# Fitting a nanobody to the glucose-specific PTS IIABC component

How can a binder satisfy exposed arginines while also covering the nonpolar side chains beside them? That is the problem at this site on the glucose-specific IIABC component of the PTS system from Enterobacterales, where strands carrying arginine, leucine and valine adjoin loops of small residues.

The target sequence, possibly a single domain: METQQLAALVVHSIGGADNLTKMTYCASRIRMQVRDASLLDRQALEAPEAIRAVLEVETPQCDTEYHLVVGPGNTRSLYQALTALTQK

The starting nanobody: EVQLVESGGGVVQPGGSLRLSCAASGFTFHKYDMSWVRQAPGKGPEWVSWISNTRDITFYADSVKGRFTISRDNSKNTLYLQMNSLRPEDTALYYCARDNPYKPGFYFDYSSQGTLVTVSS

Folding the sequences together gives this model.
């Protein structure tokens, strides 16, 4: 699956671009915060082989993050594609 | 002070096995994902394996699947890589690296110096 197609699947699987409130990445994970967690379709997010896991993580600031584990070397391209679909 | 110190490298014949260790200190080990990375002579770094902070999720580069096993012991702050069925193309400097899920960043924020693994007949 190409990166742009994967990014479109992610945006759909989180309930649309307006549900994404914050996004960043680290070496192996795309880190997301969402407005309404009930809109997340975790089965759809984990369906592509490129997304090895979706993890729910509490930050030290007590925010809930959802991490897409995609592995080293794959985060920047997916982050850029997601940014293009979600930022104005 | 964050420190990662690896050990277990050496020279082995094709088909042999080695077990690498990476001792961590200066941070809360069980909050971080960990990786093994290798760099063959004259090549750029190649990610080898990754393990989640809770040990329940792992994945591997295709070149090592079925032969290498990553593990960690959070009570001993130690990361491991069991390398079986070694081949000459596995010859590289191997190092462990910390993935900080609390900071934005493209790269691992800390890595060890590396231990040389040489596979030759």

Numbering is sequential along each chain, with no antibody scheme. All structures and effects described here come from computation, and none has been measured.

Initially, binder Asp33 forms a salt bridge with target Arg29, and binder Asp99 hydrogen-bonds to the target loop at Ala27 and Ser28. The binder's Trp47, Trp50, Ile57 and Phe59 cover a patch including target Leu55, Val69 and Pro72, while its Phe106 and Phe108 reach target Tyr25 and Ala27, respectively. Each candidate is built from and compared with the incumbent, the best design so far.

## 1. Binder positions 53, 99 and 102

What happens with Asn53 to His, Asp99 to Tyr and Tyr102 to His?

The candidate is predicted to weaken binding greatly and is discarded. It has no reliable placement on the target, so its contacts are unknown. One plausible cause is that bulky tyrosine crowds the target's Ala27 and Ser28, where the aspartate makes hydrogen bonds.

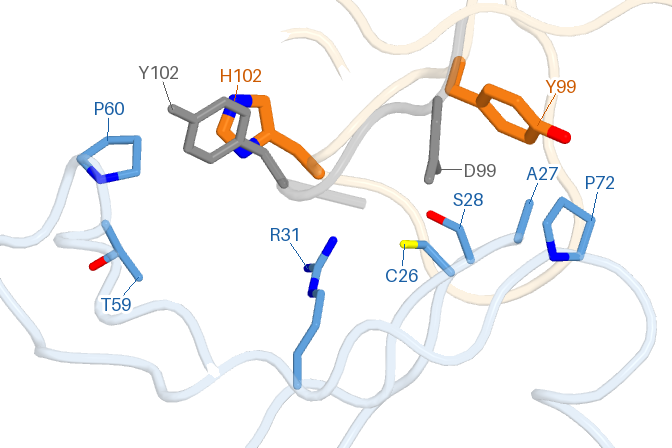
Asp99 to Tyr and Tyr102 to His, with old side chains gray, new ones orange, and target residues including Ala27, Ser28 and Pro60 blue. The close-ups each come from a single predicted structure, whose polar contacts are dashed; the text counts only contacts that most of the models share.

## 2. Binder positions 33, 50 and 107

How do Asp33 to Tyr, Trp50 to His and Tyr107 to Trp fare?

Weaker binding is predicted, so the starting design stays. No dependable complex emerges, but tyrosine cannot reproduce the salt bridge to target Arg29, which may explain part of the loss.

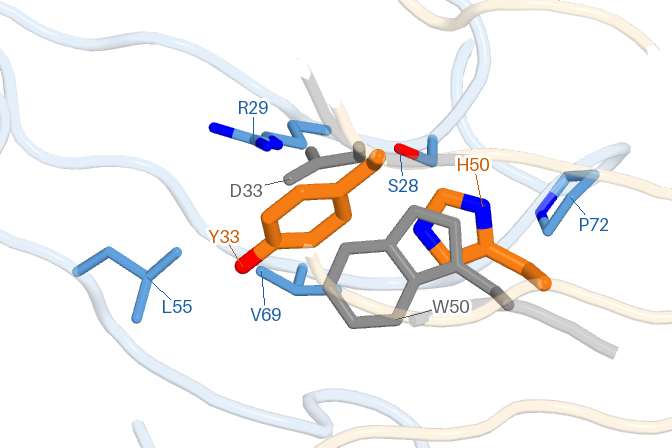
Trp50 to His and Asp33 to Tyr, with target Ser28, Arg29 and Val69.

## 3. Binder positions 104 and 107

What follows from Pro104 to Asp with Tyr107 to Phe?

The pair is predicted to strengthen binding and is carried forward. Proline only grazes target Tyr25, whereas aspartate hydrogen-bonds to target Thr24 and forms a salt bridge with target Arg31. Binder Asn53 also gains a hydrogen bond to target Arg29. Position 107 remains peripheral, so the new charge pair is the likelier contributor, though it is not tested alone.

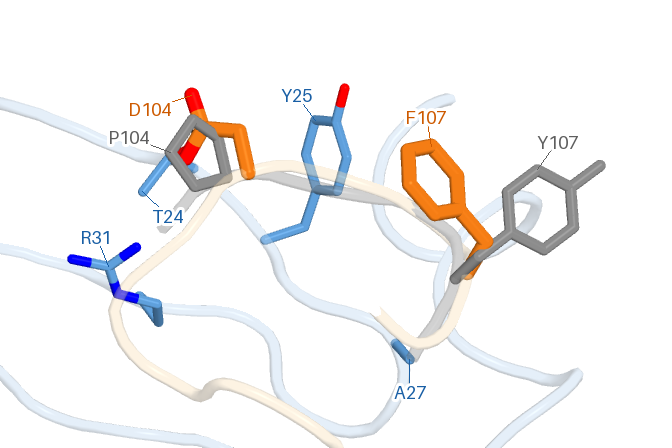
Pro104 to Asp and Tyr107 to Phe, with target Thr24, Ala27 and Arg31.

## 4. Binder positions 52 and 59

What do Ser52 to Met and Phe59 to Ile do?

They strengthen predicted binding, and both join the incumbent. Methionine reaches target Leu55, where serine has no lasting contact. Isoleucine keeps target Arg52 but gives up Val69, Val70 and Gly71. Covering the leucine with a flexible nonpolar chain may outweigh that loss.

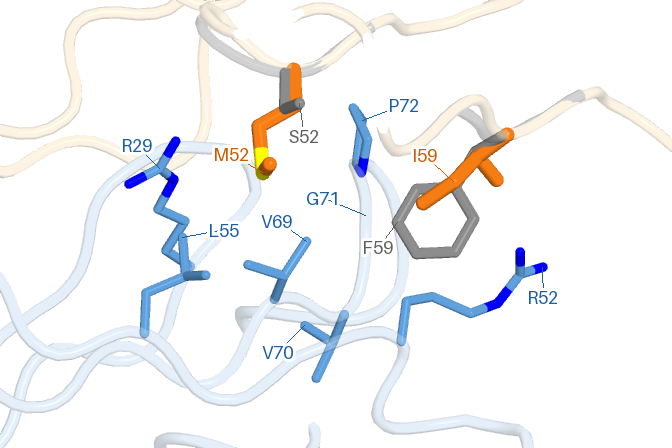
Phe59 to Ile and Ser52 to Met, with target Arg52, Leu55 and Val69.

## 5. Binder positions 50 and 104

How does the interface respond to Trp50 to Arg and Asp104 to Thr?

Binding is predicted to weaken sharply, and neither is kept. With no trustworthy pose, the reasons are conjecture: threonine lacks the charge to pair with target Arg31, and arginine would put a charge where tryptophan covers nonpolar target Val69 and Pro72.

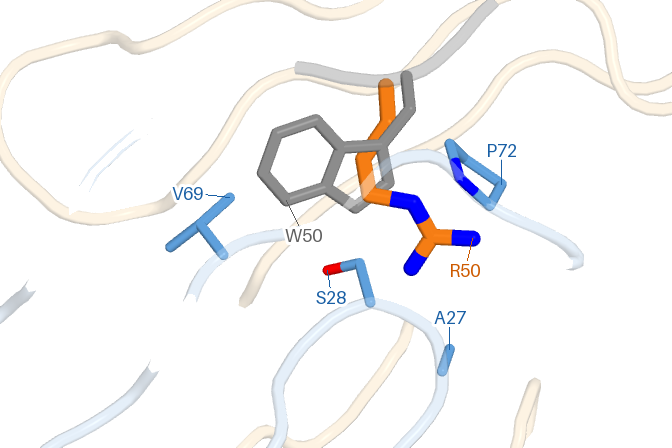
Trp50 to Arg, with target Ser28, Val69 and Pro72.

## 6. Binder positions 52, 53 and 59

What about Met52 to Phe, Asn53 to Ser and Ile59 to Phe?

This set is predicted to weaken binding and is dropped. Both rings extend their contacts, binder Phe52 to target Arg29 and binder Phe59 to target Val70 and Gly71. However, position 53 loses its hydrogen bond to target Arg29, and binder Phe106 and Phe108 leave target Tyr79 and Pro72, respectively. Extra bulk here may disturb the fit elsewhere.

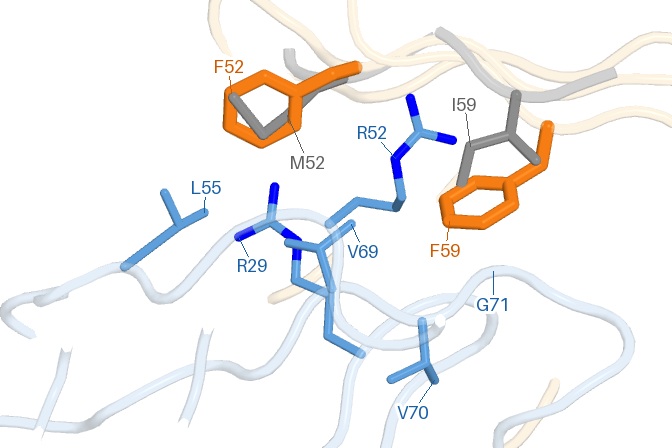
Ile59 to Phe and Met52 to Phe, with target Arg29, Arg52 and Leu55.

## 7. Binder positions 50 and 102

Where do Trp50 to Ser and Tyr102 to Phe lead?

They are predicted to strengthen binding greatly, making a new incumbent. Serine surrenders most of tryptophan's contact, but binder Met52 now lies against target Ser28 and Val69, and binder Ile57 against target Leu55. Phenylalanine keeps target Val57 and Pro60 and adds Thr59 and His67. Removing the large indole may let its neighbours settle closer, although the two replacements cannot be credited separately.

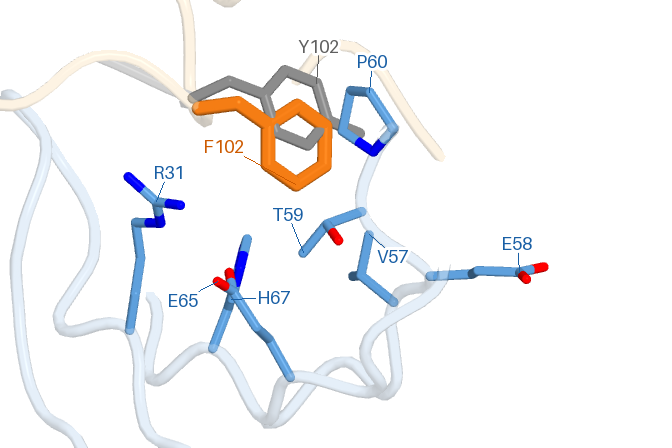
Tyr102 to Phe, with target Val57, Thr59, Pro60 and His67.

## 8. Binder positions 53 and 106

What is the effect of Asn53 to Gly with Phe106 to Pro?

Predicted binding weakens, and the incumbent stands. Glycine has no side chain to hydrogen-bond with target Arg29. Proline still meets target Tyr25 but falls short of Thr75, Arg76 and Tyr79. New hydrogen bonds to the target backbone apparently do not compensate.

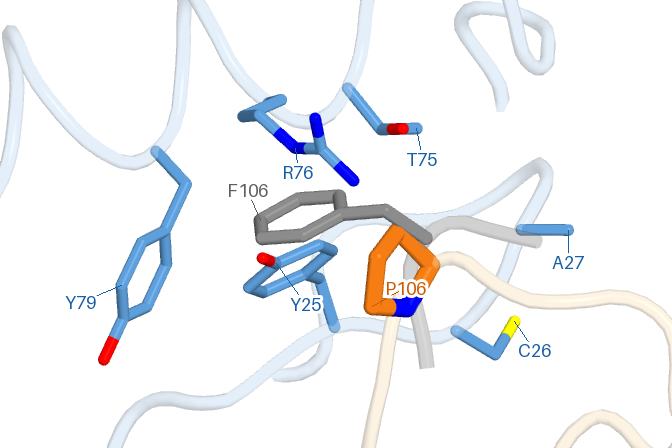
Phe106 to Pro, with target Tyr25, Thr75, Arg76 and Tyr79.

## 9. Binder positions 53, 99 and 108

How does a candidate with Asn53 to Ser, Asp99 to Ser and Phe108 to Met compare?

It is predicted to strengthen binding and becomes the incumbent. Unlike in candidate 6, binder Ser53 holds the hydrogen bond to target Arg29. Methionine preserves contact with target Ala27 and Pro72, while binder Ser99 largely releases the target loop. Binder Gly105 switches its backbone hydrogen bond from target Ala27 to Tyr25, and binder Phe106 moves from target Tyr25 and Thr75 onto Ala27. The benefit may lie in this reseating of the binder's loop.

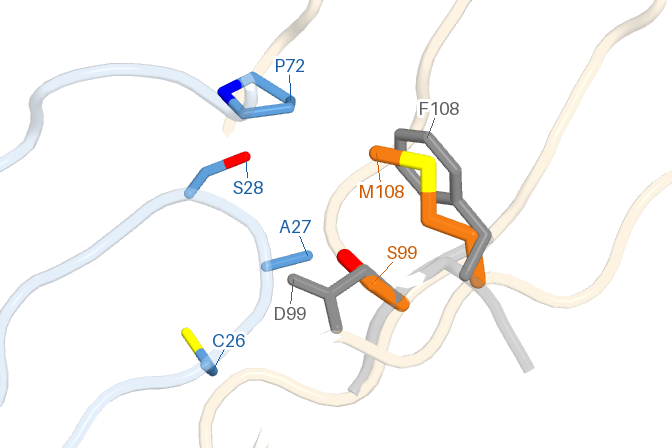
Phe108 to Met and Asp99 to Ser, with target Cys26, Ala27 and Pro72.

## 10. Binder positions 52 and 57

What results from Met52 to Asp and Ile57 to Met?

Much weaker binding is predicted, so both are set aside. Aspartate gains a salt bridge with target Arg29, but the packing against target Ser28 and Val69 disappears, as does binder Ser53's hydrogen bond. Position 57 touches target Ala53 either way. A new charge pair seems a poor exchange for nonpolar coverage here.

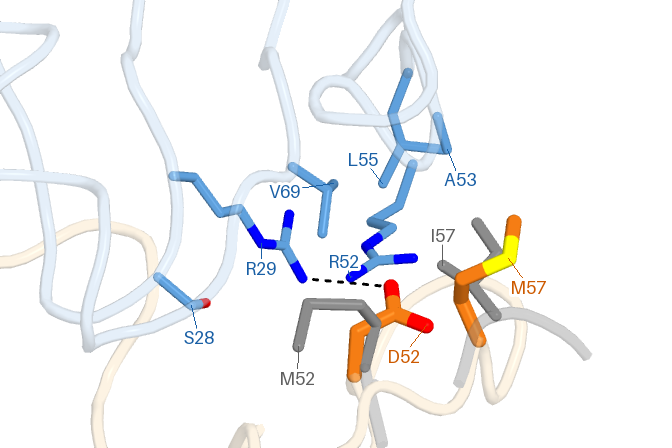
Met52 to Asp and Ile57 to Met, with target Arg29, Ala53 and Val69.

## 11. Binder positions 33, 50 and 104

How do Asp33 to Glu, Ser50 to Tyr and Asp104 to Leu work out?

They are predicted to weaken binding substantially and are not retained. Glutamate keeps the bridge to target Arg29, and tyrosine covers target Ser28, Val69 and Pro72. Yet binder Met52 and Ser53 lose their hold on target Arg29, and leucine forfeits the polar bonds to target Thr24 and Arg31. Renewed crowding and the missing charge could both matter.

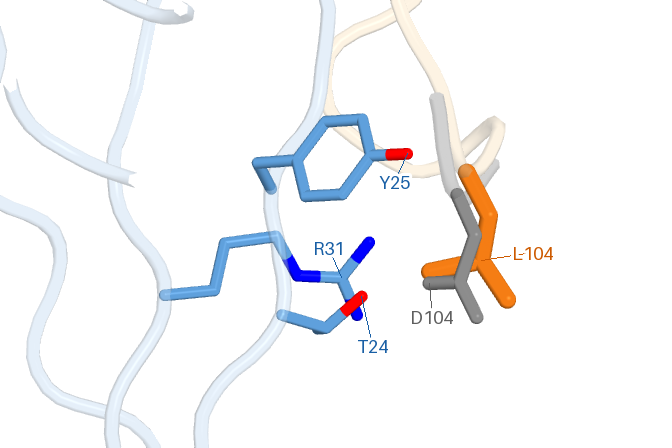
Asp104 to Leu, with target Thr24, Tyr25 and Arg31.

## 12. Binder positions 52, 102 and 104

What changes with Met52 to Leu, Phe102 to Thr and Asp104 to Glu?

Computed binding weakens greatly, leaving the incumbent in place. Threonine retains the backbone hydrogen bond to target Arg31 but none of the ring's broad packing. Glutamate turns from target Thr24 and Arg31 toward Tyr25, and leucine loses target Ser28. This suggests that keeping a charge is insufficient if its position changes.

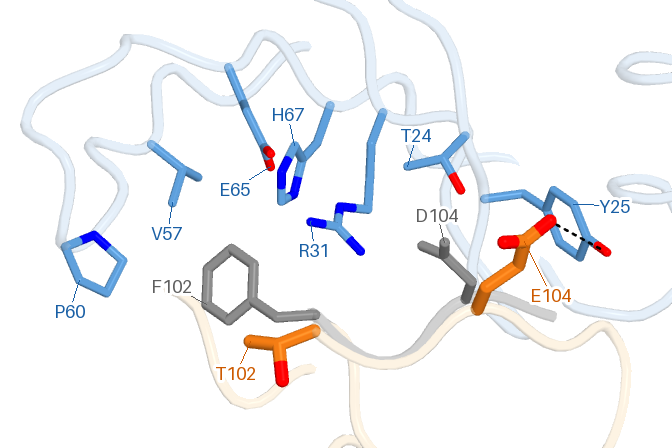
Phe102 to Thr and Asp104 to Glu, with target Thr24, Tyr25, Arg31 and Val57.

## 13. Binder positions 101 and 104

What if Asp104 to Glu comes with Pro101 to Asn?

This pair is also predicted to weaken binding greatly and is rejected. Glutamate again lacks the bridge to target Arg31, perhaps because it is too long. Asparagine loses proline's packing against target Arg29, and neighbouring binder Phe102 detaches from target Arg31 and Val57, as might happen in a less rigid loop.

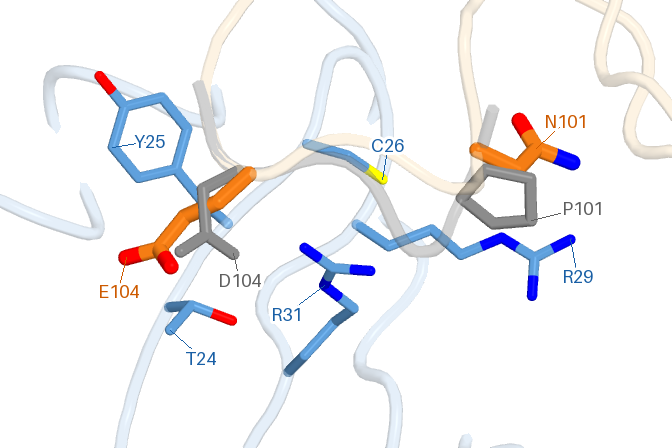
Asp104 to Glu and Pro101 to Asn, with target Thr24, Arg29 and Arg31.

## 14. Binder positions 102 and 106

How do Phe102 to Tyr and Phe106 to Pro affect the design?

They weaken predicted binding, and the incumbent remains. Tyrosine touches the same residues as phenylalanine, so the contacts reveal no penalty for its hydroxyl. Proline trades target Ala27 and Pro72 for Tyr25, and binder Met108 also leaves target Ala27. Uncovering that loop may be the cost.

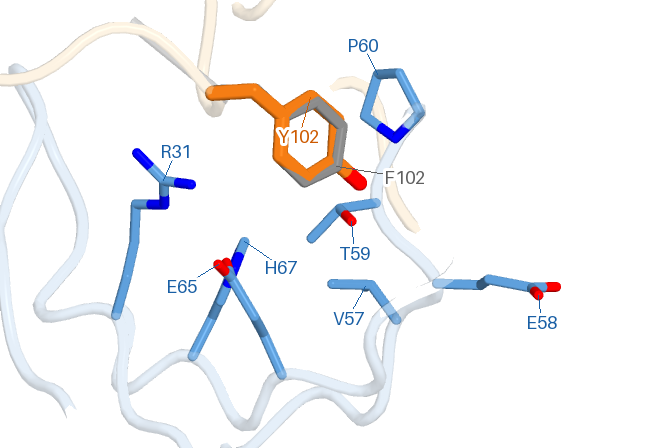
Phe102 to Tyr, with target Arg31, Val57, Pro60 and His67.

## 15. Binder positions 101 and 103

What comes of Pro101 to Gly and Lys103 to Phe?

A large loss of binding is predicted, and neither is adopted. The candidate cannot be positioned with confidence. Lysine has little target contact to lose, while glycine removes both a backbone restraint and the ring resting on target Arg29. That is a plausible cause, but the phenylalanine may also interfere.

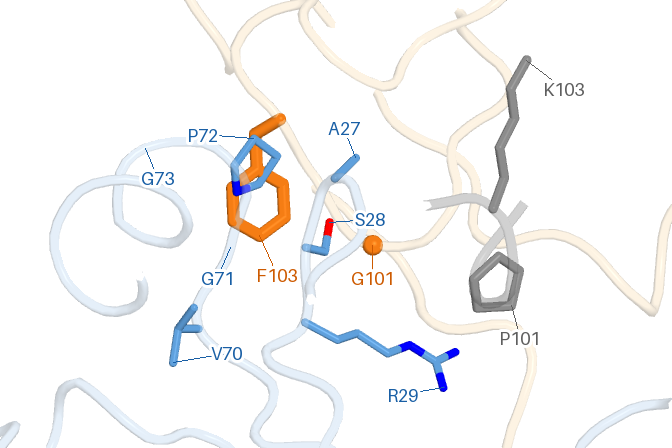
Pro101 to Gly and Lys103 to Phe, laid onto the incumbent's pose, with target Ala27, Ser28 and Arg29.

## 16. Binder positions 57, 105 and 106

What happens with Ile57 to Val, Gly105 to Phe and Phe106 to Tyr?

Together they are predicted to weaken binding severely and are discarded. Valine still meets target Ala53, and binder Phe105 keeps the backbone bond to target Tyr25 while adding packing. Tyrosine exchanges packing against target Ala27 and Pro72 for a backbone bond, and binder Met108 loses target Ala27. These changes hardly explain so large an effect; the loop may need glycine's conformational freedom.

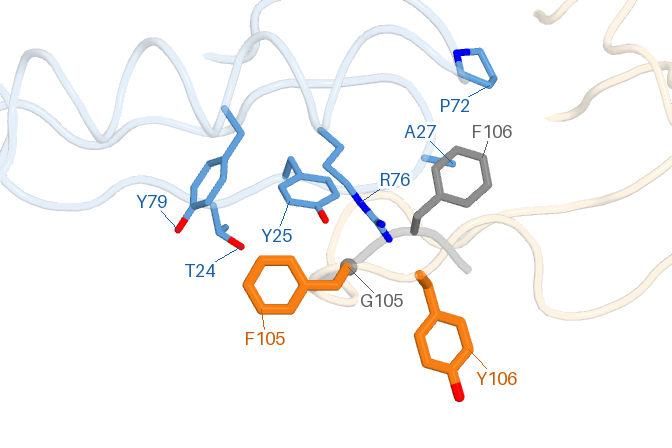
Gly105 to Phe and Phe106 to Tyr, with target Tyr25, Ala27 and Pro72.

## 17. Binder positions 59 and 106

Where do Ile59 to Asn and Phe106 to Leu leave the design?

Predicted binding is essentially unchanged, and the incumbent is retained. Asparagine keeps target Arg52 but loses Val69, while leucine shifts from target Ala27 and Pro72 to Tyr25. New backbone hydrogen bonds, from binder Thr58 to target Arg52 and binder Gly105 to target Ala27, may offset the lost packing.

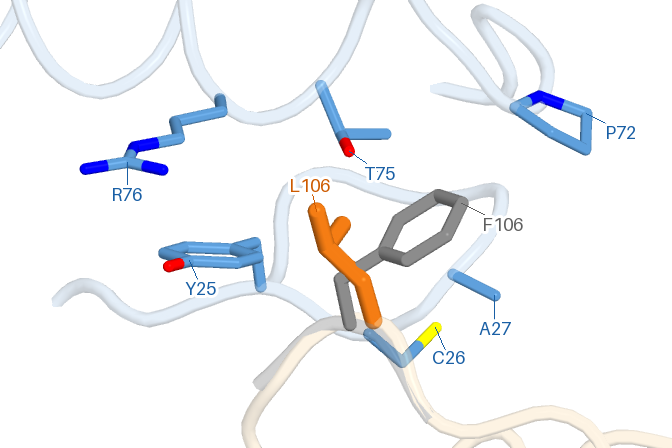
Phe106 to Leu, with target Tyr25, Ala27 and Pro72.

## What this target asks of a binder

Candidate 9 is the overall best, predicted to bind much more strongly than the starting design through a confidently modelled interface. It carries Trp50 to Ser, Ser52 to Met, Asn53 to Ser, Phe59 to Ile, Asp99 to Ser, Tyr102 to Phe, Pro104 to Asp, Tyr107 to Phe and Phe108 to Met.

Its sequence: EVQLVESGGGVVQPGGSLRLSCAASGFTFHKYDMSWVRQAPGKGPEWVSSIMSTRDITIYADSVKGRFTISRDNSKNTLYLQMNSLRPEDTALYYCARSNPFKDGFFMDYSSQGTLVTVSS

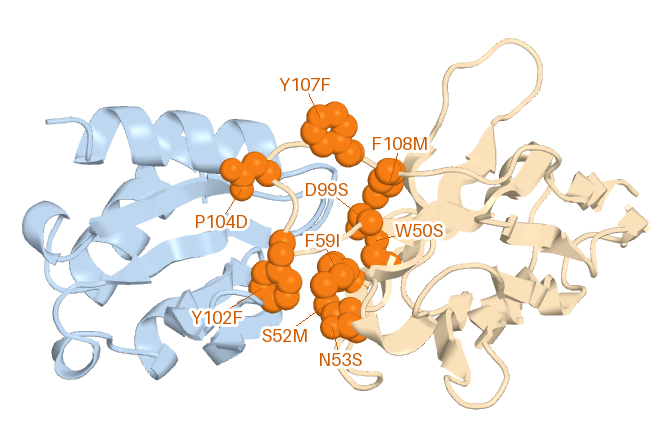
The whole final complex, with the target pale blue, the binder pale orange, and side chains that differ from the start as orange spheres.

Because replacements come in groups, preferences at single positions are inferences. The predictions favor an aspartate for each of two target arginines: binder Asp33 for Arg29, supported by a hydrogen bond from binder position 53, and binder Asp104 for Arg31 and nearby Thr24. Around these they favor nonpolar coverage, with binder Met52 over target Ser28 and Val69, binder Phe102 across target Val57, Thr59, Pro60 and His67, and hydrophobic side chains at binder positions 106 and 108 near target Ala27 and Pro72. In the binder, small residues at 50 and 99 appear to leave room for this fit, Pro101 and Gly105 appear to shape the loop, and position 59 seems more tolerant.

The predictions disfavor candidates that lengthen or neutralize binder Asp104, put charge at 50 or 52, add bulk at 99 or 105, remove the ring at 101 or 102, or place proline at 106. They favor a new contact mainly when the surrounding fit can accommodate it.